User: The target is the DNA-binding transcriptional dual regulator Crp from Lachnospiraceae: METKQQFLEKINKVKGSKRDYLNKLFQYVLEAVIRAAVHKNVKKDEFIIRAGEPCDTVYIILKGDVAGVDYQKLGKVYYFMDFAKMYIVGDFEIFSEDTNYNVSICASKDSELLAIPASIYWKWIKHDENALLLRIKNIMTILTSEKASDRKYMFMSCKSVL

The starting design is a 70-residue minibinder: MREEEIEEIESEIKDLIKGYFEVVRLIAELIELYEESGDEELLEEYREAKEKRRELSRKFKEVLEEIDSS

In silico complex, binder last:
């Protein structure tokens, strides 16, 4: 009740098309999702998701921006999903039925997130047909945008990997 | 949309998403290997991987059209 209203209020403070998308997506969200959500702040250049780690968390990007990255040897980082409109990350693996994240995600700006356990997110969305189809469409749209660079991107400032 | 149709879409997107990330990782690896070696043969593999990515993108668009037409 009060928690659901607070959750929706956070989404309604989001701007533009992201707010419209999130409102449609969460229209019938389970209360269990709302109660499990944890607010997080991350700084520019911090990793939110690391490829190869267990895919146990989905993140909603409330403020800021993120990018998909891939590691290369010698600490080089290539952007391949530089589409700035990734509103939710970490749920690709729910649809691909993978157990580990496929791609690392970094904050490209100081960002505010909601972190949701993937098991609870899946429990909701698999039974919310409207949200399920809406999310599938958005993921396919992101993956067809083809702005993944075939050139090296500028390296992110990243710590040495020994 | 019927539940059977949704399950078919979910099954199709599972394989497409897996394939997409495999190709993206291959492209990144080929770029690094070419920069290290200068081996021109890697450019042909790179072009083939890019074409595979475009093929996957076309298939994603077909799924989008299927969803929108339901």
């Amino acid at each position: 009740m009060e928690t659901k209203q607070q959750f929706l209020e956070k989404i309604n403070k989001v701007k533009g098309s992201k707010r419209d998308y999130l409102n449609k997506l969460f229209q019938y969200v389970l209360e269990a999702v709302i109660r499990a959500a944890v607010h997080k702040n991350v700084k520019k250049d911090e990793f939110i998701i690391r490829a190869g780690e267990p895919c146990d968390t989905v993140y909603i990007i409330l403020k800021g921006d993120v990018a998909g990255v891939d590691y290369q040897k010698l600490g080089k980082v290539y952007y391949f999903m530089d589409f700035a409109k990734m509103y939710i990350v970490g749920d690709f693996e729910i649809f691909s039925e993978d157990t580990n994240y496929n791609v690392s995600i970094c904050a490209s700006k100081d960002s505010e997130l909601l972190a949701i356990p993937a098991s609870i997110y899946w429990k909701w969305i698999k039974h919310d047909e409207n949200a399920l189809l809406l999310r599938i469409k958005n993921i396919m749209t992101i993956l067809t945008s083809e702005k993944a660079s075939d050139r090296k991107y500028m390296f992110m400032s990243c710590k040495s990997v020994l | 949309m019927r539940e059977e149709e949704i399950e078919e879409i979910e099954s199709e997107i599972k394989d497409l998403i897996k394939g997409y990330f495999e190709v993206v990782r291959l492209i990144a690896e080929l770029i690094e290997l070419y920069e290290e070696s200068g081996d021109e043969e890697l450019l042909e593999e790179y072009r083939e991987a890019k074409e595979k990515r475009r093929e996957l993108s076309r298939k994603f668009k077909e799924v989008l059209e299927e969803i929108d037409s339901s």

Where does it sit?

Reply: Two binder helices cover a hydrophobic patch that includes target F92, F95, I136, M140 and L143, with salt bridges to target E97, D98, K137 and D150 around it. All structures and outcomes here are computed, so experiments might show something different.

User: What does the first step, I17→Y + K50→N, do?

Reply: It is predicted to impair binding severely. Binder I17, on helix 1, rests against target S96 and M140, while K50, on helix 2, pairs with target D150. The mutant cannot be placed reliably, so there are no new contacts to interpret, and this step cannot separate the two mutations.

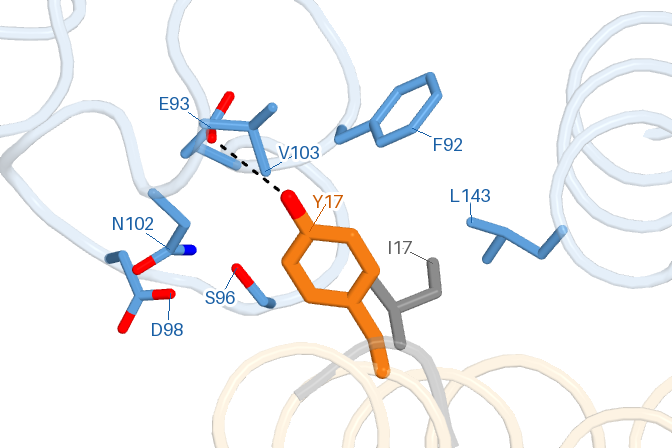
I17→Y near target S96 and L143, with the old side chain gray, the new one orange and target residues blue. The close-ups each come from a single predicted structure, whose polar contacts are dashed; a bond that most other predictions lack is treated as absent in the text.

User: What about I9→V + K18→R?

Reply: Computed binding goes far down. Binder position 9 only grazes target I136 either way. R18 keeps the lysine's salt bridge to target D98 and adds hydrogen bonds to the backbone of target S96 and E97, but binder I17 loses target M140. That lost packing may matter, though neither mutation can be blamed alone.

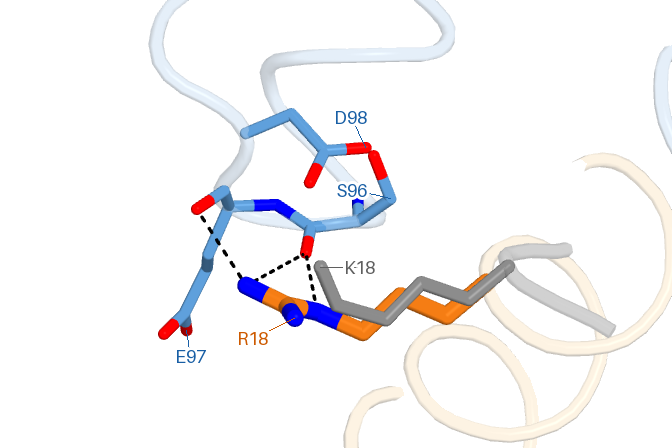
K18→R beside target S96, E97 and D98.

User: And I6→R?

Reply: It is expected to hurt. Binder I6, early in helix 1, lies against target E129. Arginine hardly reaches that glutamate despite its opposite charge. The binder shifts, and its M1, I13 and I17 lose target L133, F95 and M140, respectively, suggesting that isoleucine helps seat the helix.

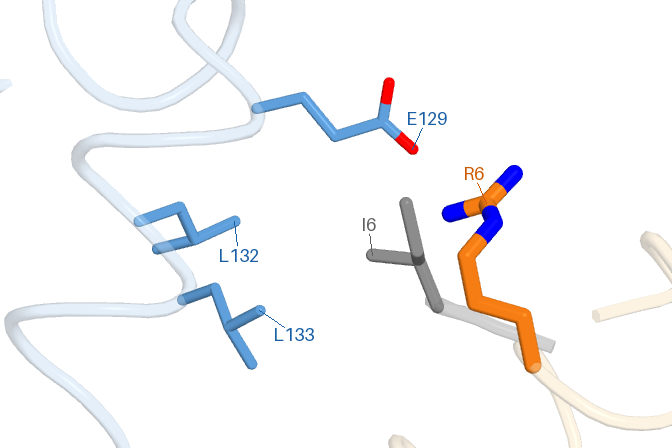
I6→R near target E129, L132 and L133.

User: How does R53→Y + K61→Y fare?

Reply: This helix 2 pair is inferior by the score. Binder position 53 trades a salt bridge with target D150 for a hydrogen bond to the backbone of target L143, while position 61 stays against target T144. Binder E10 gains target L132, but I13 loses target F95 and I17 loses target M140. The cost could lie in charge pairing, packing or both.

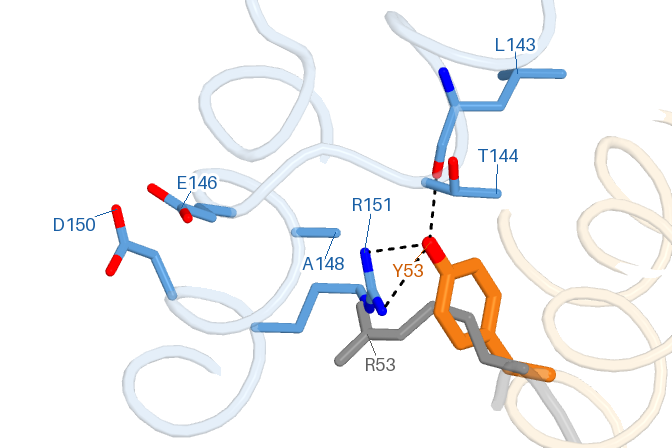
R53→Y near target L143, E146 and D150.

User: What happens with A28→R?

Reply: It is predicted to improve binding. The binder's small alanine on helix 1 scarcely reaches target D70 and Q72. Arginine forms a salt bridge with target D70, lies against F80 and hydrogen-bonds to Y153. These gains apparently outweigh binder V24 losing target F80, and R28 enters the working design.

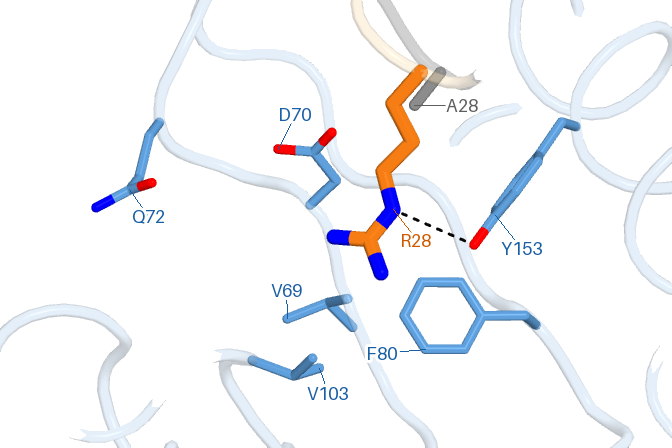
A28→R among target D70, F80 and Y153.

User: On that working design, what does E36→W do?

Reply: Computed binding stays about level. Binder E36 just brushes target L74, and tryptophan finds no lasting partner, although binder V24 regains target F80. A large ring seems to offer little at this edge, and E36 stays.

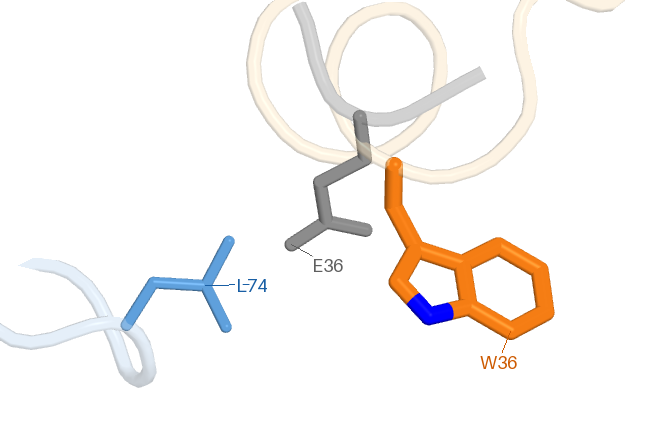
E36→W near target L74.

User: What about F21→K?

Reply: That is expected to hurt badly. Binder F21, midway along helix 1, nestles against target F92, N102 and V103. With lysine, no dependable arrangement of the complex emerges. A likely reason is the cost of putting a charge in a largely nonpolar pocket.

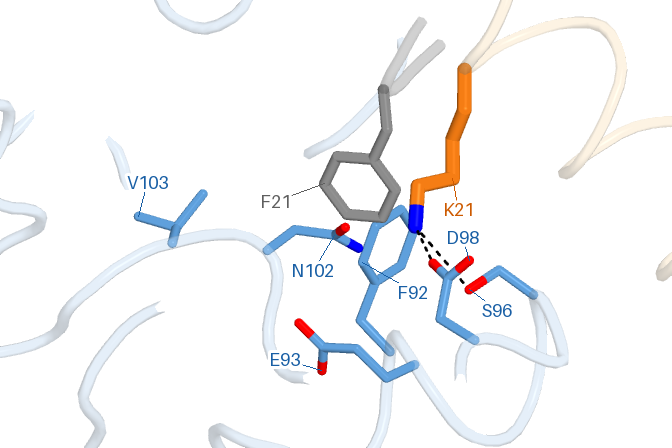
F21→K near target F92, N102 and V103.

User: And K61→S?

Reply: The two designs are comparable by the score. Serine gives up most of binder K61's contact with target T144, so that contact probably contributes little. The mutation is not carried forward.

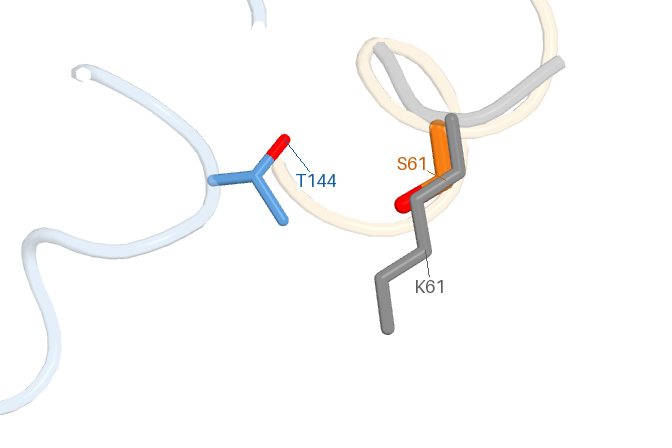
K61→S beside target T144.

User: How does E32→M compare?

Reply: Predicted binding is essentially unchanged. This helix 1 side chain moves from target K73 to Q72. Meanwhile, binder E36 pairs with target K73 and binder Y20 meets target M81. The rearrangement brings no evident benefit, so E32 remains.

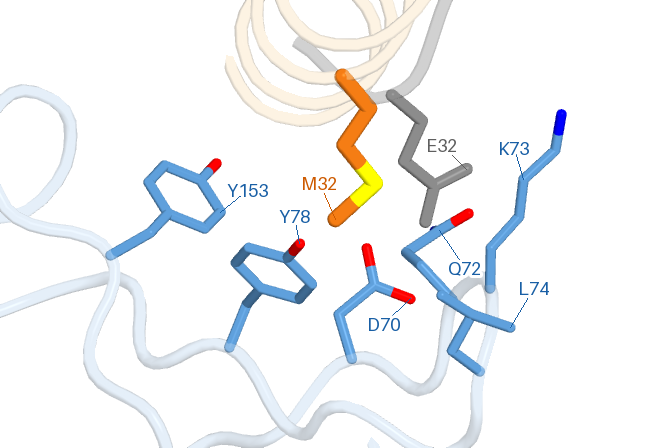
E32→M near target Q72 and K73.

User: What does D68→V do?

Reply: Computed binding drops steeply. Binder D68, at the end of helix 2, forms a salt bridge with target K137, whereas valine holds no stable contact. The binder shifts: its K14 and I17 leave target S96, and I17 trades target M140 for F95. The charge pair may hold the binder in register.

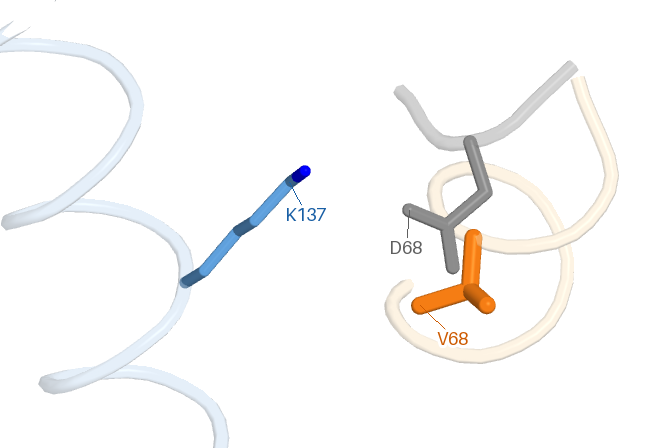
D68→V beside target K137.

User: What about R28→G?

Reply: It is predicted to impair binding. Glycine loses the arginine's hold on target D70, F80 and Y153, and binder V63 comes off target M140. Glycine's flexibility may also weaken helix 1.

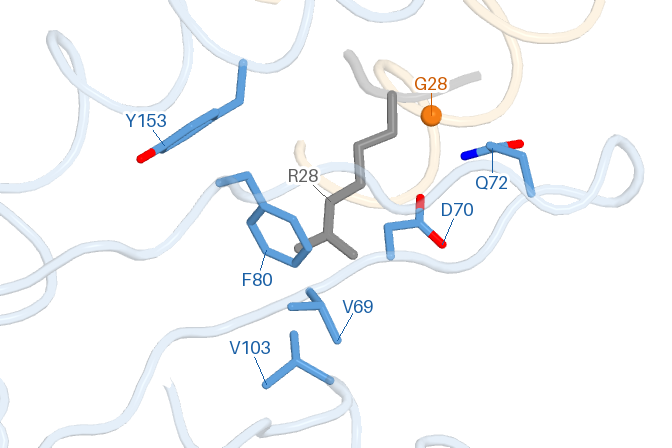
R28→G near target D70, F80 and Y153.

User: And F21→A + E29→D?

Reply: Together they are expected to hurt. Binder A21 still touches target F92 but loses N102 and V103, while binder position 29 has no lasting contact either way. The binder moves, and its M1, I6 and I9 lose packing. The missing ring is the likelier cause, though aspartate also suits helices less well than glutamate.

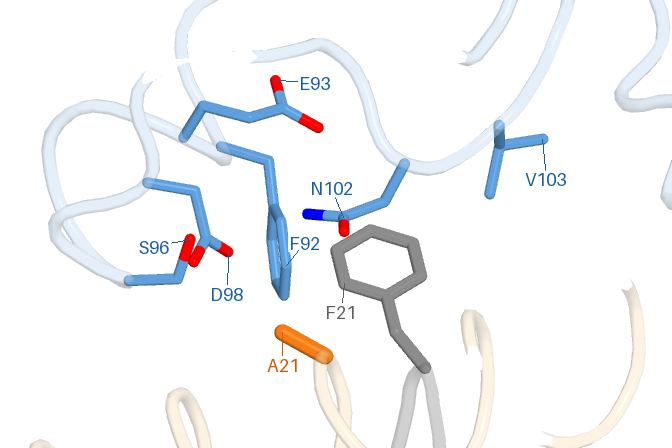
F21→A near target F92, N102 and V103.

User: How does R28→N fare?

Reply: It roughly ties with the working design by the score. Asparagine lacks the salt bridge but still touches target D70 and hydrogen-bonds to Y153, and binder V24 recovers target F80. Since alanine and glycine both trail arginine, polar contact here may matter more than charge. R28 stays.

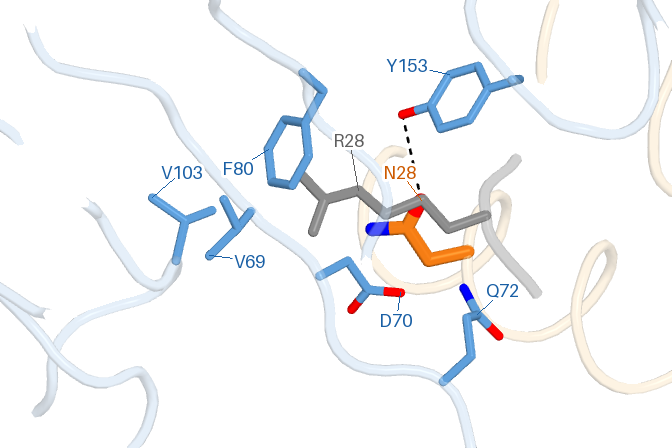
R28→N among target D70, F80 and Y153.

User: What happens with R25→Q?

Reply: Computed binding goes down. In the working design, R25 on helix 1 hydrogen-bonds to target N102. Glutamine makes no persistent contact, plausibly because it is too short to span the gap.

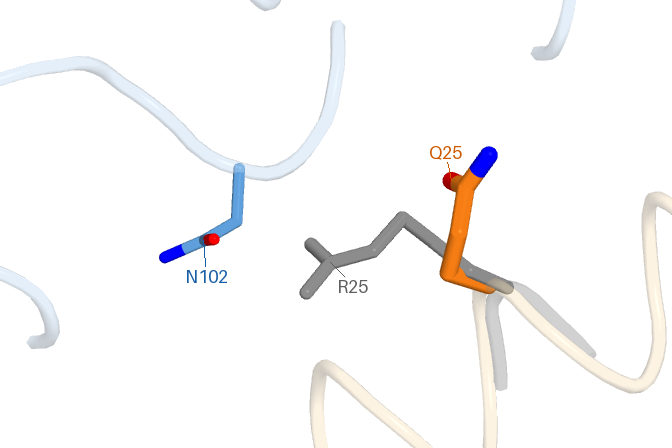
R25→Q beside target N102.

User: And K14→F?

Reply: It is far inferior by the score. Binder K14 lies along target S96 and pairs with E97. Phenylalanine turns instead to target F95 and I136, and the binder shifts. New contacts form farther along helix 1, but its M1, I9 and I13 lose packing. The ring seems to reach the hydrophobic patch at its neighbours' expense.

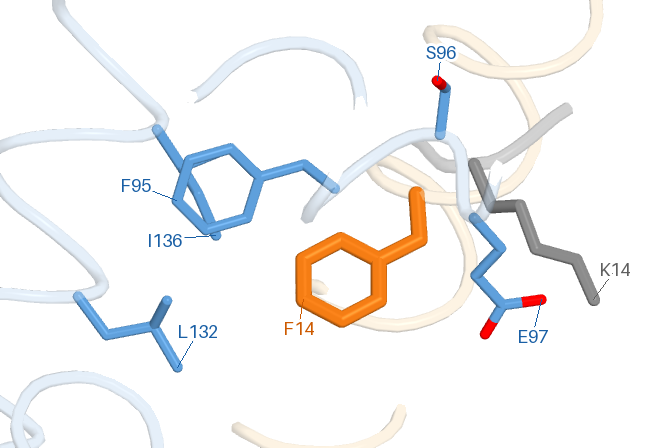
K14→F near target F95, E97 and I136.

User: What does R53→K + S57→K do?

Reply: The pair is expected to help. Binder K53 keeps the salt bridges that arginine makes with target E146 and D150 in the working design, and adds packing against D150 and a hydrogen bond to target S149. Binder S57 hardly meets the target, whereas K57 lies on target T144 and hydrogen-bonds to the backbone of E146. Either mutation could supply the gain, and both join the working design.

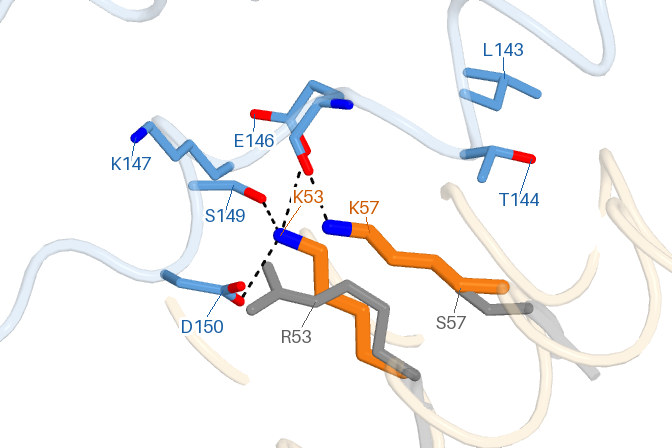
R53→K + S57→K near target T144, E146, S149 and D150.

User: What about I17→Y by itself?

Reply: Computed binding falls sharply. Tyrosine keeps the isoleucine's contacts with target S96 and M140 and adds F95, I139 and L143. However, binder E10 and K18 lose their salt bridges to target K126 and D98, and binder K14 leaves target S96. The bulkier ring probably disturbs the fit of helix 1, so more contact at one position can mislead.

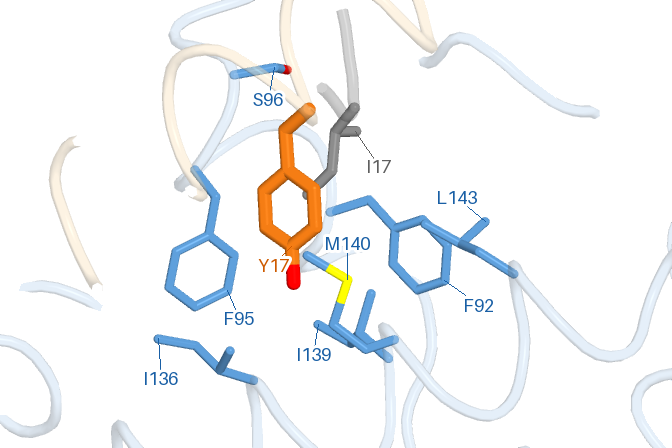
I17→Y among target F95, S96, I139, M140 and L143.

User: How does L64→I compare?

Reply: It is superior by the score. Isoleucine on helix 2 retains the leucine's packing against target K137 and M140 and adds T141. Binder I67 also gains target L133, and binder D68 settles against target K137. Branching nearer the backbone may suit this surface better, and I64 is carried forward.

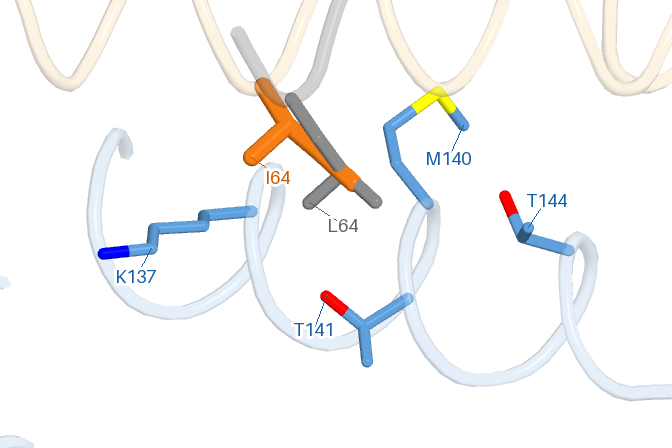
L64→I beside target K137, M140 and T141.

User: And K14→L?

Reply: It is predicted to impair binding. Like phenylalanine, leucine abandons target S96 and E97 for F95 and I136. The binder shifts, its M1, I6 and I9 lose contacts, and its E7 approaches the like-charged target E129. Binder K18 picks up target E97, apparently without making up the loss.

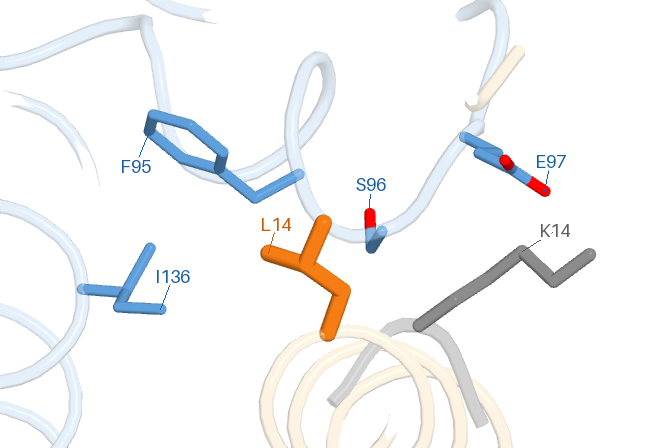
K14→L near target F95, S96, E97 and I136.

User: Which design comes out best overall?

Reply: The one carrying A28→R + R53→K + S57→K + L64→I is far superior to the start by the score, and its interface is predicted with confidence: MREEEIEEIESEIKDLIKGYFEVVRLIRELIELYEESGDEELLEEYREAKEKKRELKRKFKEVIEEIDSS

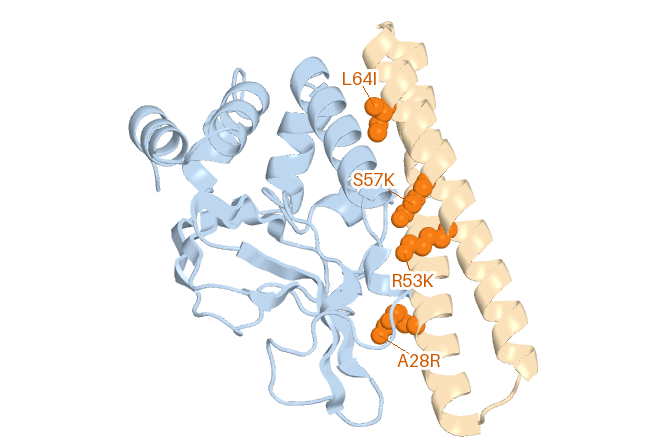
The final complex, with the target pale blue, the binder pale orange and side chains that differ from the start as orange spheres.

User: What does this target want from a binder?

Reply: The predictions favor a closely fitted hydrophobic core. On the binder, that means isoleucine at 17 against target M140, phenylalanine at 21 against target F92 and V103, and isoleucine over leucine at 64. Binder I6, I13 and F60 extend this packing.

Around the core, they favor polar side chains that reach a partner: binder K14 to target E97, R25 to target N102, and D68 to target K137. Binder position 28 takes arginine or asparagine near target D70, and lysines at 53 and 57, assessed only together, suit the target stretch from T144 to D150. Binder positions 32, 36 and 61 tolerate the mutations tried, without gain.

On the binder, the predictions argue against tyrosine at 17, positive charge at 6 or 21, glutamine at 25 and a tiny residue at 28. They also disfavor hydrophobic replacements at 14 and 68, which give up a salt bridge and move the binder out of its modelled position.